# Interface substitutions in a nanobody designed against a Marinobacter acyloxyacyl hydrolase

The target was an acyloxyacyl hydrolase from Marinobacter, or possibly one domain of it. The site addressed by the binder, a nanobody, combined strands with neighbouring loops. All structures and binding effects described here were predicted by computation, and none was measured in the laboratory.

Target sequence: MKTLLRTSRQGLLVIGLGLIGAGAASGETLSLSGSYLPSEVVGGRLSYRSNPLPVVLPVGLGTPTLFLEFSLNSWVEYGRDDEAVTSLAVSPVLQWPLFADHASLFLEAGIGLAMIDFVQIGGRDLSSHFQFEDRIGLSWAYSGNQKSSLNFNIFHYSNAGLKQPNQGLNLLVLGWSYRL

Starting nanobody: QVQLVESGGGSVQAGGSLRLSCAASGSTSSIYIMGWFRQAPGKEREGVAALETVNGGTYYADSVKGRFTVSLDNAKNTVYLQMNSLKPEDTALYYCAATDNPLVVLGKPEDYEYWGQGTQVTVSA

Computed backbone of the complex, before any changes:
């Protein structure tokens, strides 16, 4: 079991690095993040975000920008780092600039879909291999050319009661993004 | 691969109005921000207004807010700058600019990859 898990994690890293090397020049965003639930779960997240999607949104939302984000996540229980949970997700993400004249700070929110390979993590039974992936947070484009950002999000994974139990998993996610 | 052509410049007396146009051609589907900049003699190029092409958000410099309006005609791939209540200090060479970076709002000149040749606006007292 340990050898197979280590090999799978090393294989995922190689695939991730290969995708970074192939991501030449269309302005999409790559992100590397750490995920944290105090005393219970720690993990990593690698994500890819599209350029803006050309969709019309309800007027009541203001004028956010819509992106599609793909991610690969690995989570481990604290003290049990040989039993990882792997997650793949696709999530629409809305982004609002908070200040018009010096827009380097953005609000982000999203609701998406995720698949996990194991349903138990951090003393929680998520019961379903299918999960909703929700987030809310802030993004700070701190570099002068606005290509580099720091991201601070709260993520929530649950099956929305489609299967019991639905204990849910909440993660603090701190990330760094680069626009290619 | 994106070309920007400004038009509509000219001379006008203070209190008058002008409408600038910027026609975009080429690979315009990847352009997420279009902006207007101006440069007066002896000054640095400064941002005037910007428009987000996907969601229609608009942003203005404080010196023109309430007097200038930026808009987009998607069918013609043309952005407009309606300049009302013009003042002599609005005299400048006006540039259209575009970027494929959706995080740029009003921004600085270095944030924009594509530029027009400029159109002169002169406001006499």
């Amino acid at each position: 079991m340990k050898t197979l898990l280590r090999t799978s994690r090393q294989g995922l890293l190689v695939i991730g690095l290969g995708l970074i090397g192939a991501g030449a020049a269309s302005g999409e965003t790559l992100s590397l993040s750490g995920s944290y639930l105090p005393s219970e779960v720690v993990g990593g997240r690698l994500s890819y975000r599209s350029n803006p999607l050309p969709v019309v949104l309800p007027v009541g939302l203001g004028t956010p920008t819509l992106f599609l984000e793909f991610s690969l996540n690995s989570w481990v229980e604290y003290g049990r780092d040989d039993e990882a949970v792997t997650s793949l997700a696709v999530s629409p993400v809305l982004q609002w600039p908070l200040f018009a004249d010096h827009a380097s700070l953005f609000l982000e929110a999203g609701i998406g879909l995720a698949m996990i390979d194991f349903v138990q993590i951090g003393g929680r039974d998520l019961s379903s291999h299918f999960q909703f992936e929700d987030r809310i947070g802030l993004s700070w484009a701190y570099s002068g050319n606005q290509k580099s950002s720091l991201n601070f999000n709260i993520f929530h994974y649950s099956n929305a009661g489609l299967k019991q139990p639905n204990q849910g998993l909440n993660l603090l996610v701190l990330g760094w993004s680069y626009r290619l | 691969q994106v070309q920007l052509v400004e038009s509509g410049g000219g001379s006008v007396q203070a209190g008058g109005s002008l409408r600038l146009s910027c026609a975009a051609s080429g690979s315009t589907s990847s352009i997420y921000i279009m902006g207007w900049f101006r440069q007066a003699p002896g000054k640095e190029r400064e941002g005037v207004a910007a428009l987000e092409t996907v969601n229609g958000g608009t942003y203005y410099a404080d010196s023109v807010k309430g007097r200038f309006t930026v808009s987009l005609d998607n069918a013609k791939n043309t952005v407009y700058l309606q300049m009302n209540s013009l003042k002599p200090e609005d005299t400048a060479l006006y540039y259209c600019a575009a970027t494929d970076n959706p995080l740029v709002v009003l921004g600085k000149p270095e944030d924009y990859e594509y530029w027009g040749q400029g159109t002169q606006v002169t406001v006499s007292a």

Residues are numbered sequentially along each chain, without an antibody numbering scheme. Each mutant was made from, and compared with, the current lead, initially the starting nanobody.

## 1. Mutant G57A

G57, in the binder's CDR2, only grazed target T63. Once G57A was introduced, the nanobody became a weaker predicted binder. No reliable pose emerged, and the original contact did not explain why one added methyl group was unfavourable.

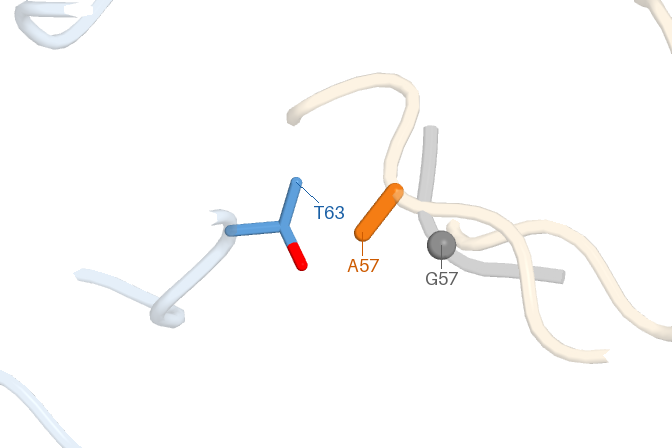
G57A near target T63, with the old side chain gray, the new one orange and target residues blue. These views use one predicted model apiece and draw its polar contacts as dashes; a bond that most other predictions lack is treated as absent in the text.

## 2. Mutant Y59V

Binder Y59, in CDR2, rested against A100 in a target loop. Introduced into the current lead, Y59V produced a loss in predicted binding and left the pose uncertain. Valine is also hydrophobic, but probably lacked the aromatic ring's reach.

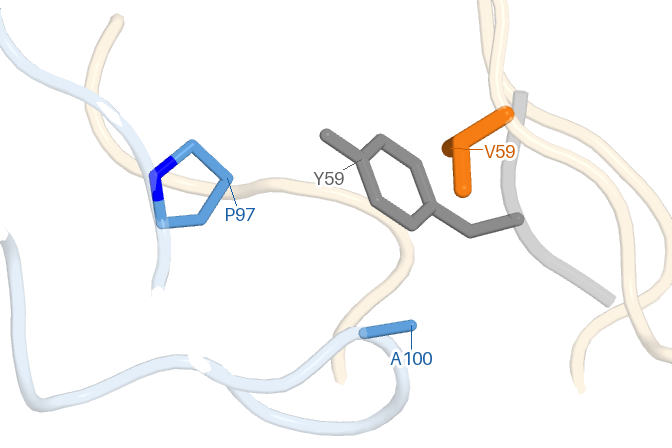
Y59V with target P97 and A100.

## 3. Mutant Y32V

In the binder's CDR1, Y32 lay against target N51 and P52. Set against Y32V, the current lead was predicted to be the better binder. The mutant could not be placed confidently. Aromatic rings stack well on proline, and valine presumably offered too little surface to compensate.

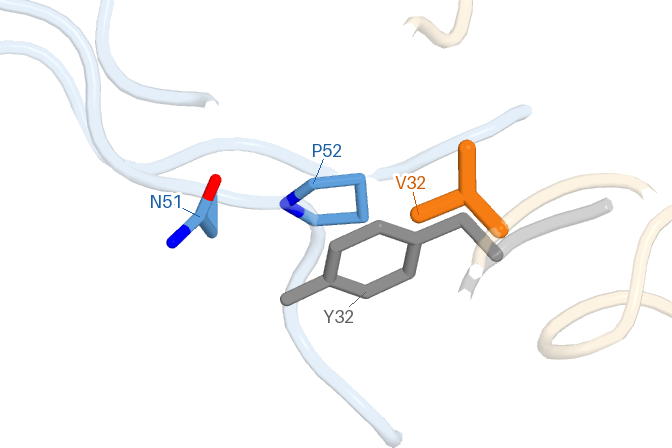
Y32V beside target N51 and P52.

## 4. Mutant V105N

V105, in the binder's CDR3, contacted target A100 and A103. The nanobody carrying V105N underperformed the current lead in predicted binding, with no dependable pose. A polar amide was probably ill suited to two alanines, whose side chains cannot form hydrogen bonds.

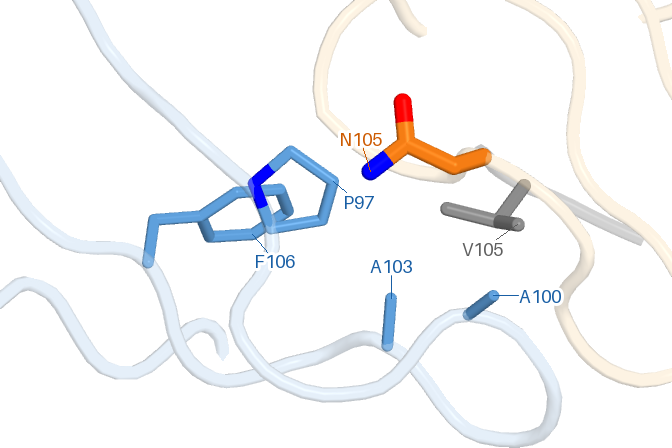
V105N among target P97, A100, A103 and F106.

## 5. Mutant G57S

G57S added a small, hydroxyl-bearing side chain where the binder's CDR2 glycine skimmed target T63. This mutant was expected to bind less avidly than the current lead, and its pose was unresolved. As with alanine, the contacts offered no clear cause.

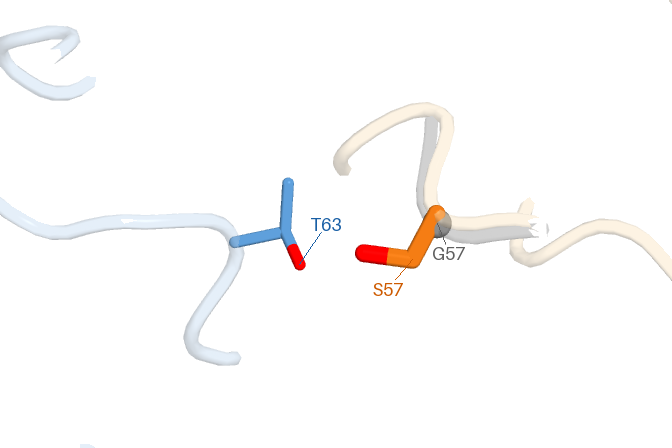
G57S near target T63, with the mutant superimposed on the earlier design's pose.

## 6. Mutant Y32M/L103N

Two binder residues changed together: Y32, which met target N51 and P52, and L103 in CDR3, which leaned on target F106. The model suggested that Y32M with L103N left affinity lower than before, and it gave no trustworthy pose. Losing either the aromatic ring or the nonpolar leucine could have been responsible.

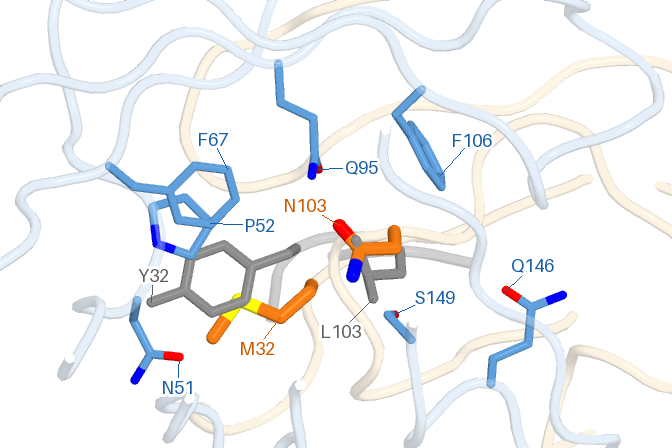
Y32M and L103N with target residues including N51, P52 and F106.

## 7. Mutant N101G

Binder N101, in CDR3, lay against R179 on a target strand and hydrogen-bonded to it. Once N101G was introduced, predicted binding weakened and the pose became uncertain. Removing the amide probably cost that bond, and glycine may also have loosened the loop.

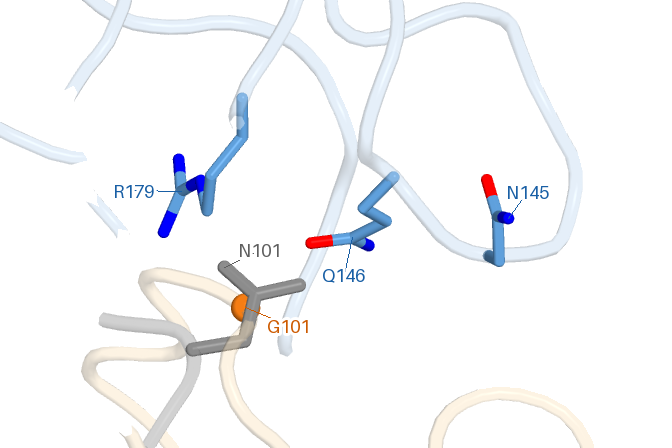
N101G with target N145, Q146 and R179.

## 8. Mutant L103D

L103D placed a negative charge where the binder's leucine had met target F106. In the current lead, it produced a loss in computed binding, without a reliable pose. Shielding a carboxylate from water beside an aromatic ring was probably costly, consistent with the earlier mutant containing polar asparagine here.

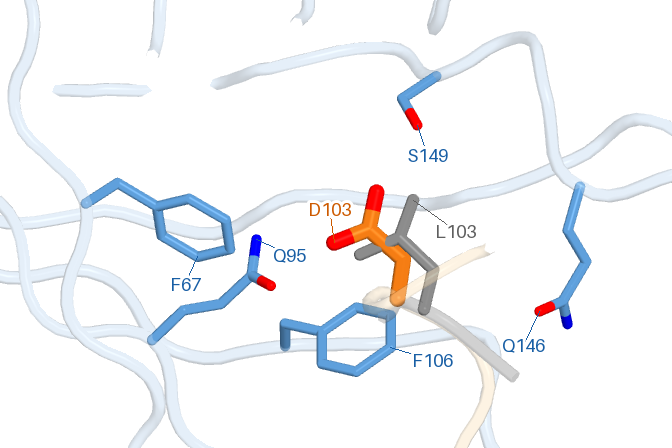
L103D with target F67, Q95, F106, Q146 and S149.

## 9. Mutant L106Y

Binder L106, in CDR3, made only marginal contact with target A100. Against L106Y, the current lead was expected to be the better binder. The mutant had no convincing pose, and so slight an original contact left the result unexplained.

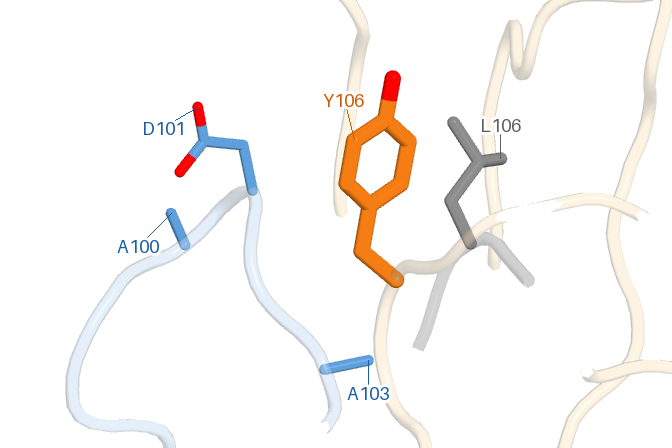
L106Y near target A100, D101 and A103.

## 10. Mutant N55H

N55, in the binder's CDR2, nestled against target T63 and P64, hydrogen-bonding to both backbones and to target T65. The nanobody carrying N55H fell short of the current lead in predicted binding and could not be positioned reliably. The bulkier imidazole probably could not reproduce the short amide's bonding geometry.

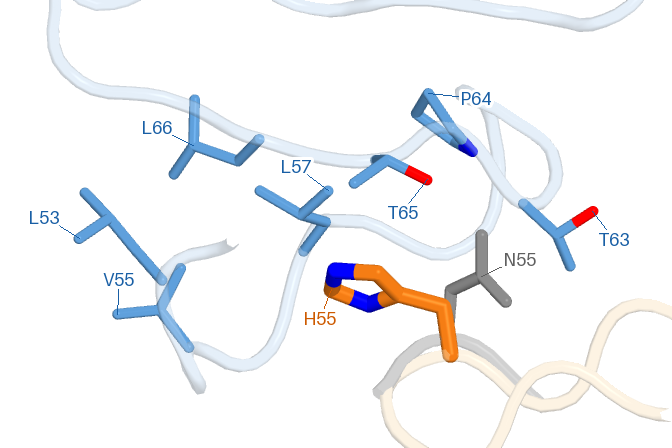
N55H with target residues including T63, P64 and T65.

## 11. Mutant P102A

Binder P102, in CDR3, sat against target P52, F67 and R179. The P102A mutant was predicted to bind less avidly than the current lead, and its pose was doubtful. Alanine probably filled too little of the space among these residues. The starting nanobody thus remained the current lead.

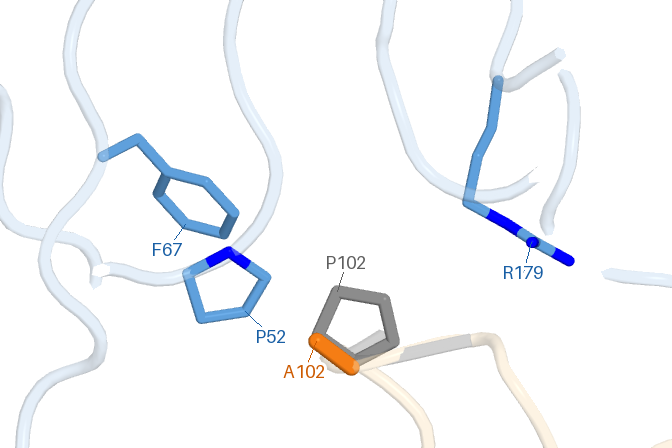
P102A among target P52, F67 and R179.

## 12. Mutant E52R

Binder E52, in CDR2, lightly brushed target T63, T65 and P97. The model suggested that E52R left affinity far higher than before, and this mutant became the current lead.

The new arginine hydrogen-bonded to target T65. Elsewhere in the binder, N101 gained a hydrogen bond to target Q146 and L103 came against the same residue, while N55 lost its bonds to target T65 and the T63 backbone. Arginine's long, hydrogen-donating side chain probably suited the threonine hydroxyl, although the benefit may have come from the wider rearrangement.

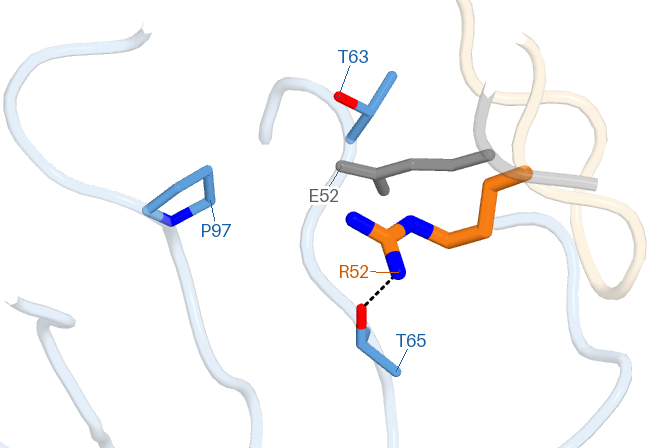
E52R with target T63, T65 and P97.

## 13. Mutant G57A/D100T

In the current lead, binder G57 (CDR2) grazed target T63, and binder D100 (CDR3) now only brushed target R179. Once G57A and D100T were introduced, the nanobody became a tighter predicted binder, and both were carried forward.

The new alanine packed against target T63, plausibly adding nonpolar contact, while the threonine stayed at the fringe of target R179. Neither substitution could be credited alone. Since G57A had been unfavourable in the starting nanobody, its effect may have depended on E52R, D100T or both.

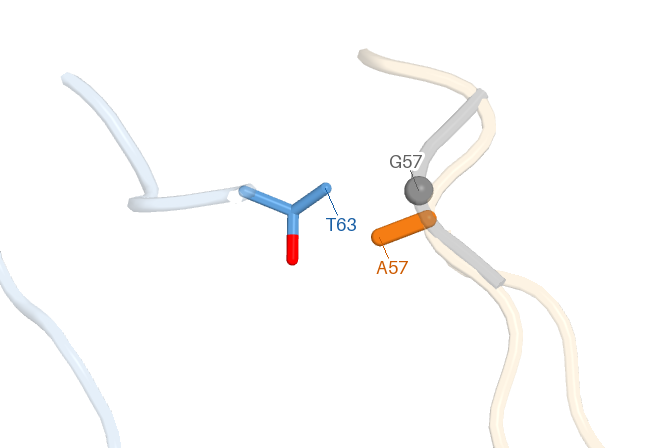
The G57A substitution of the double mutant beside target T63.

## 14. Mutant N55Q

Binder N55 still hydrogen-bonded to the backbone of target P64. Introduced into the current lead, N55Q produced a large loss in predicted binding. Glutamine rested against target T65 and lacked the backbone bond. Together with the histidine result, this suggested that the position required asparagine's precise length and shape.

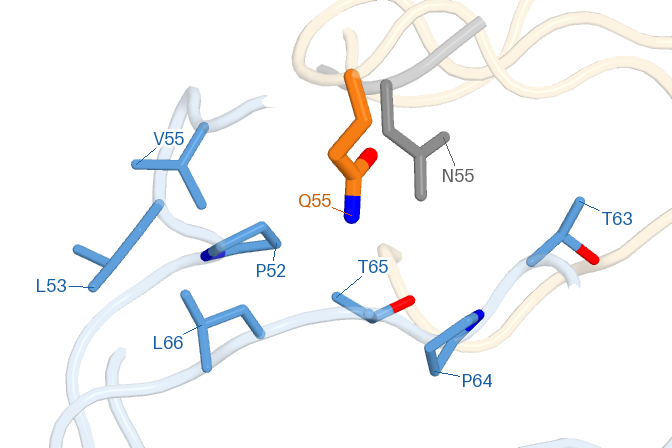
N55Q with target residues including T63, P64 and T65.

## 15. Mutant Y32T

Binder Y32 had kept its contacts with target N51 and P52. Compared with Y32T, the current lead was predicted to be much the better binder. No credible pose was found. Threonine retained a hydroxyl but, like valine and methionine, lacked the ring, which was probably the important feature.

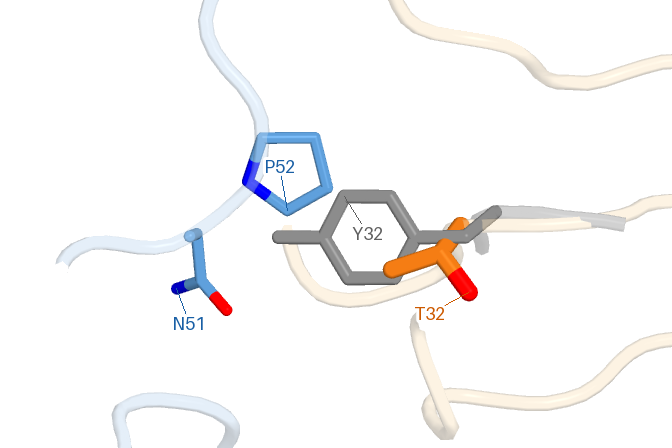
Y32T beside target N51 and P52.

## 16. Mutant P102Y

Binder P102 now contacted target P52 and R179. The nanobody carrying P102Y outperformed the current lead in predicted binding and replaced it.

Tyrosine kept both contacts, packed against target F67 and G27, and hydrogen-bonded to target T29 and the G27 backbone. Its ring probably filled space that proline and alanine left open, while carrying a hydroxyl within reach of further polar partners.

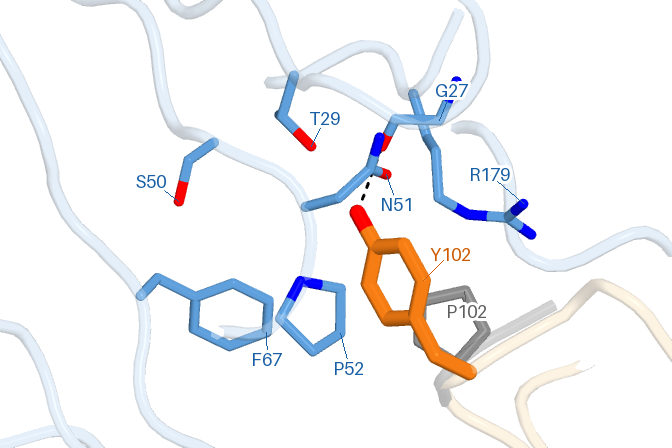
P102Y with target residues including G27, T29, P52, F67 and R179.

## The final design and the preferences of the site

The best design combined E52R, G57A, D100T and P102Y. It was predicted to bind far better than the starting nanobody, with a confidently modelled interface.

Final nanobody: QVQLVESGGGSVQAGGSLRLSCAASGSTSSIYIMGWFRQAPGKEREGVAALRTVNGATYYADSVKGRFTVSLDNAKNTVYLQMNSLKPEDTALYYCAATTNYLVVLGKPEDYEYWGQGTQVTVSA

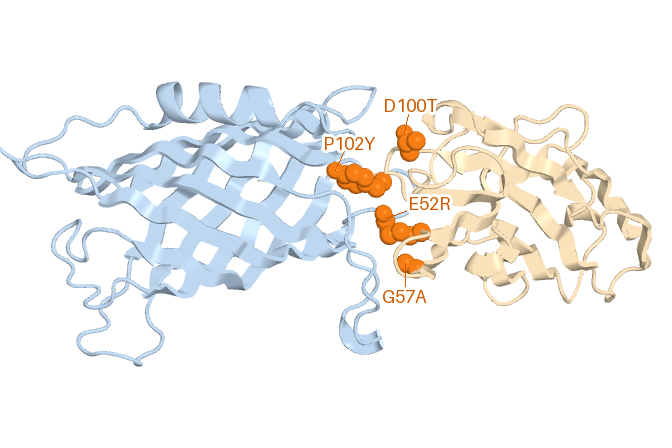
The final complex, with the target pale blue, the binder pale orange and the side chains differing from the start as orange spheres.

The predictions favoured tyrosine at two binder positions: 32, against target N51 and P52, and 102, spanning target G27, T29, P52, F67 and R179. Hydrogen bonds were supplied by arginine at binder position 52 to target T65, asparagine at 55 to the target P64 backbone, and asparagine at 101 to target Q146 and R179. Nonpolar side chains suited binder position 103, against target F106, and 105, against target P97, A100 and A103. Binder A57 and T100 were supported only as a pair, in the presence of E52R.

The predictions argued against shrinking binder Y32, Y59, N101 or position 102, enlarging N55 or L106, and placing polar or charged groups at binder positions 103 and 105. Because most unfavourable mutants lacked a reliable pose, the reasons for these exclusions remained tentative.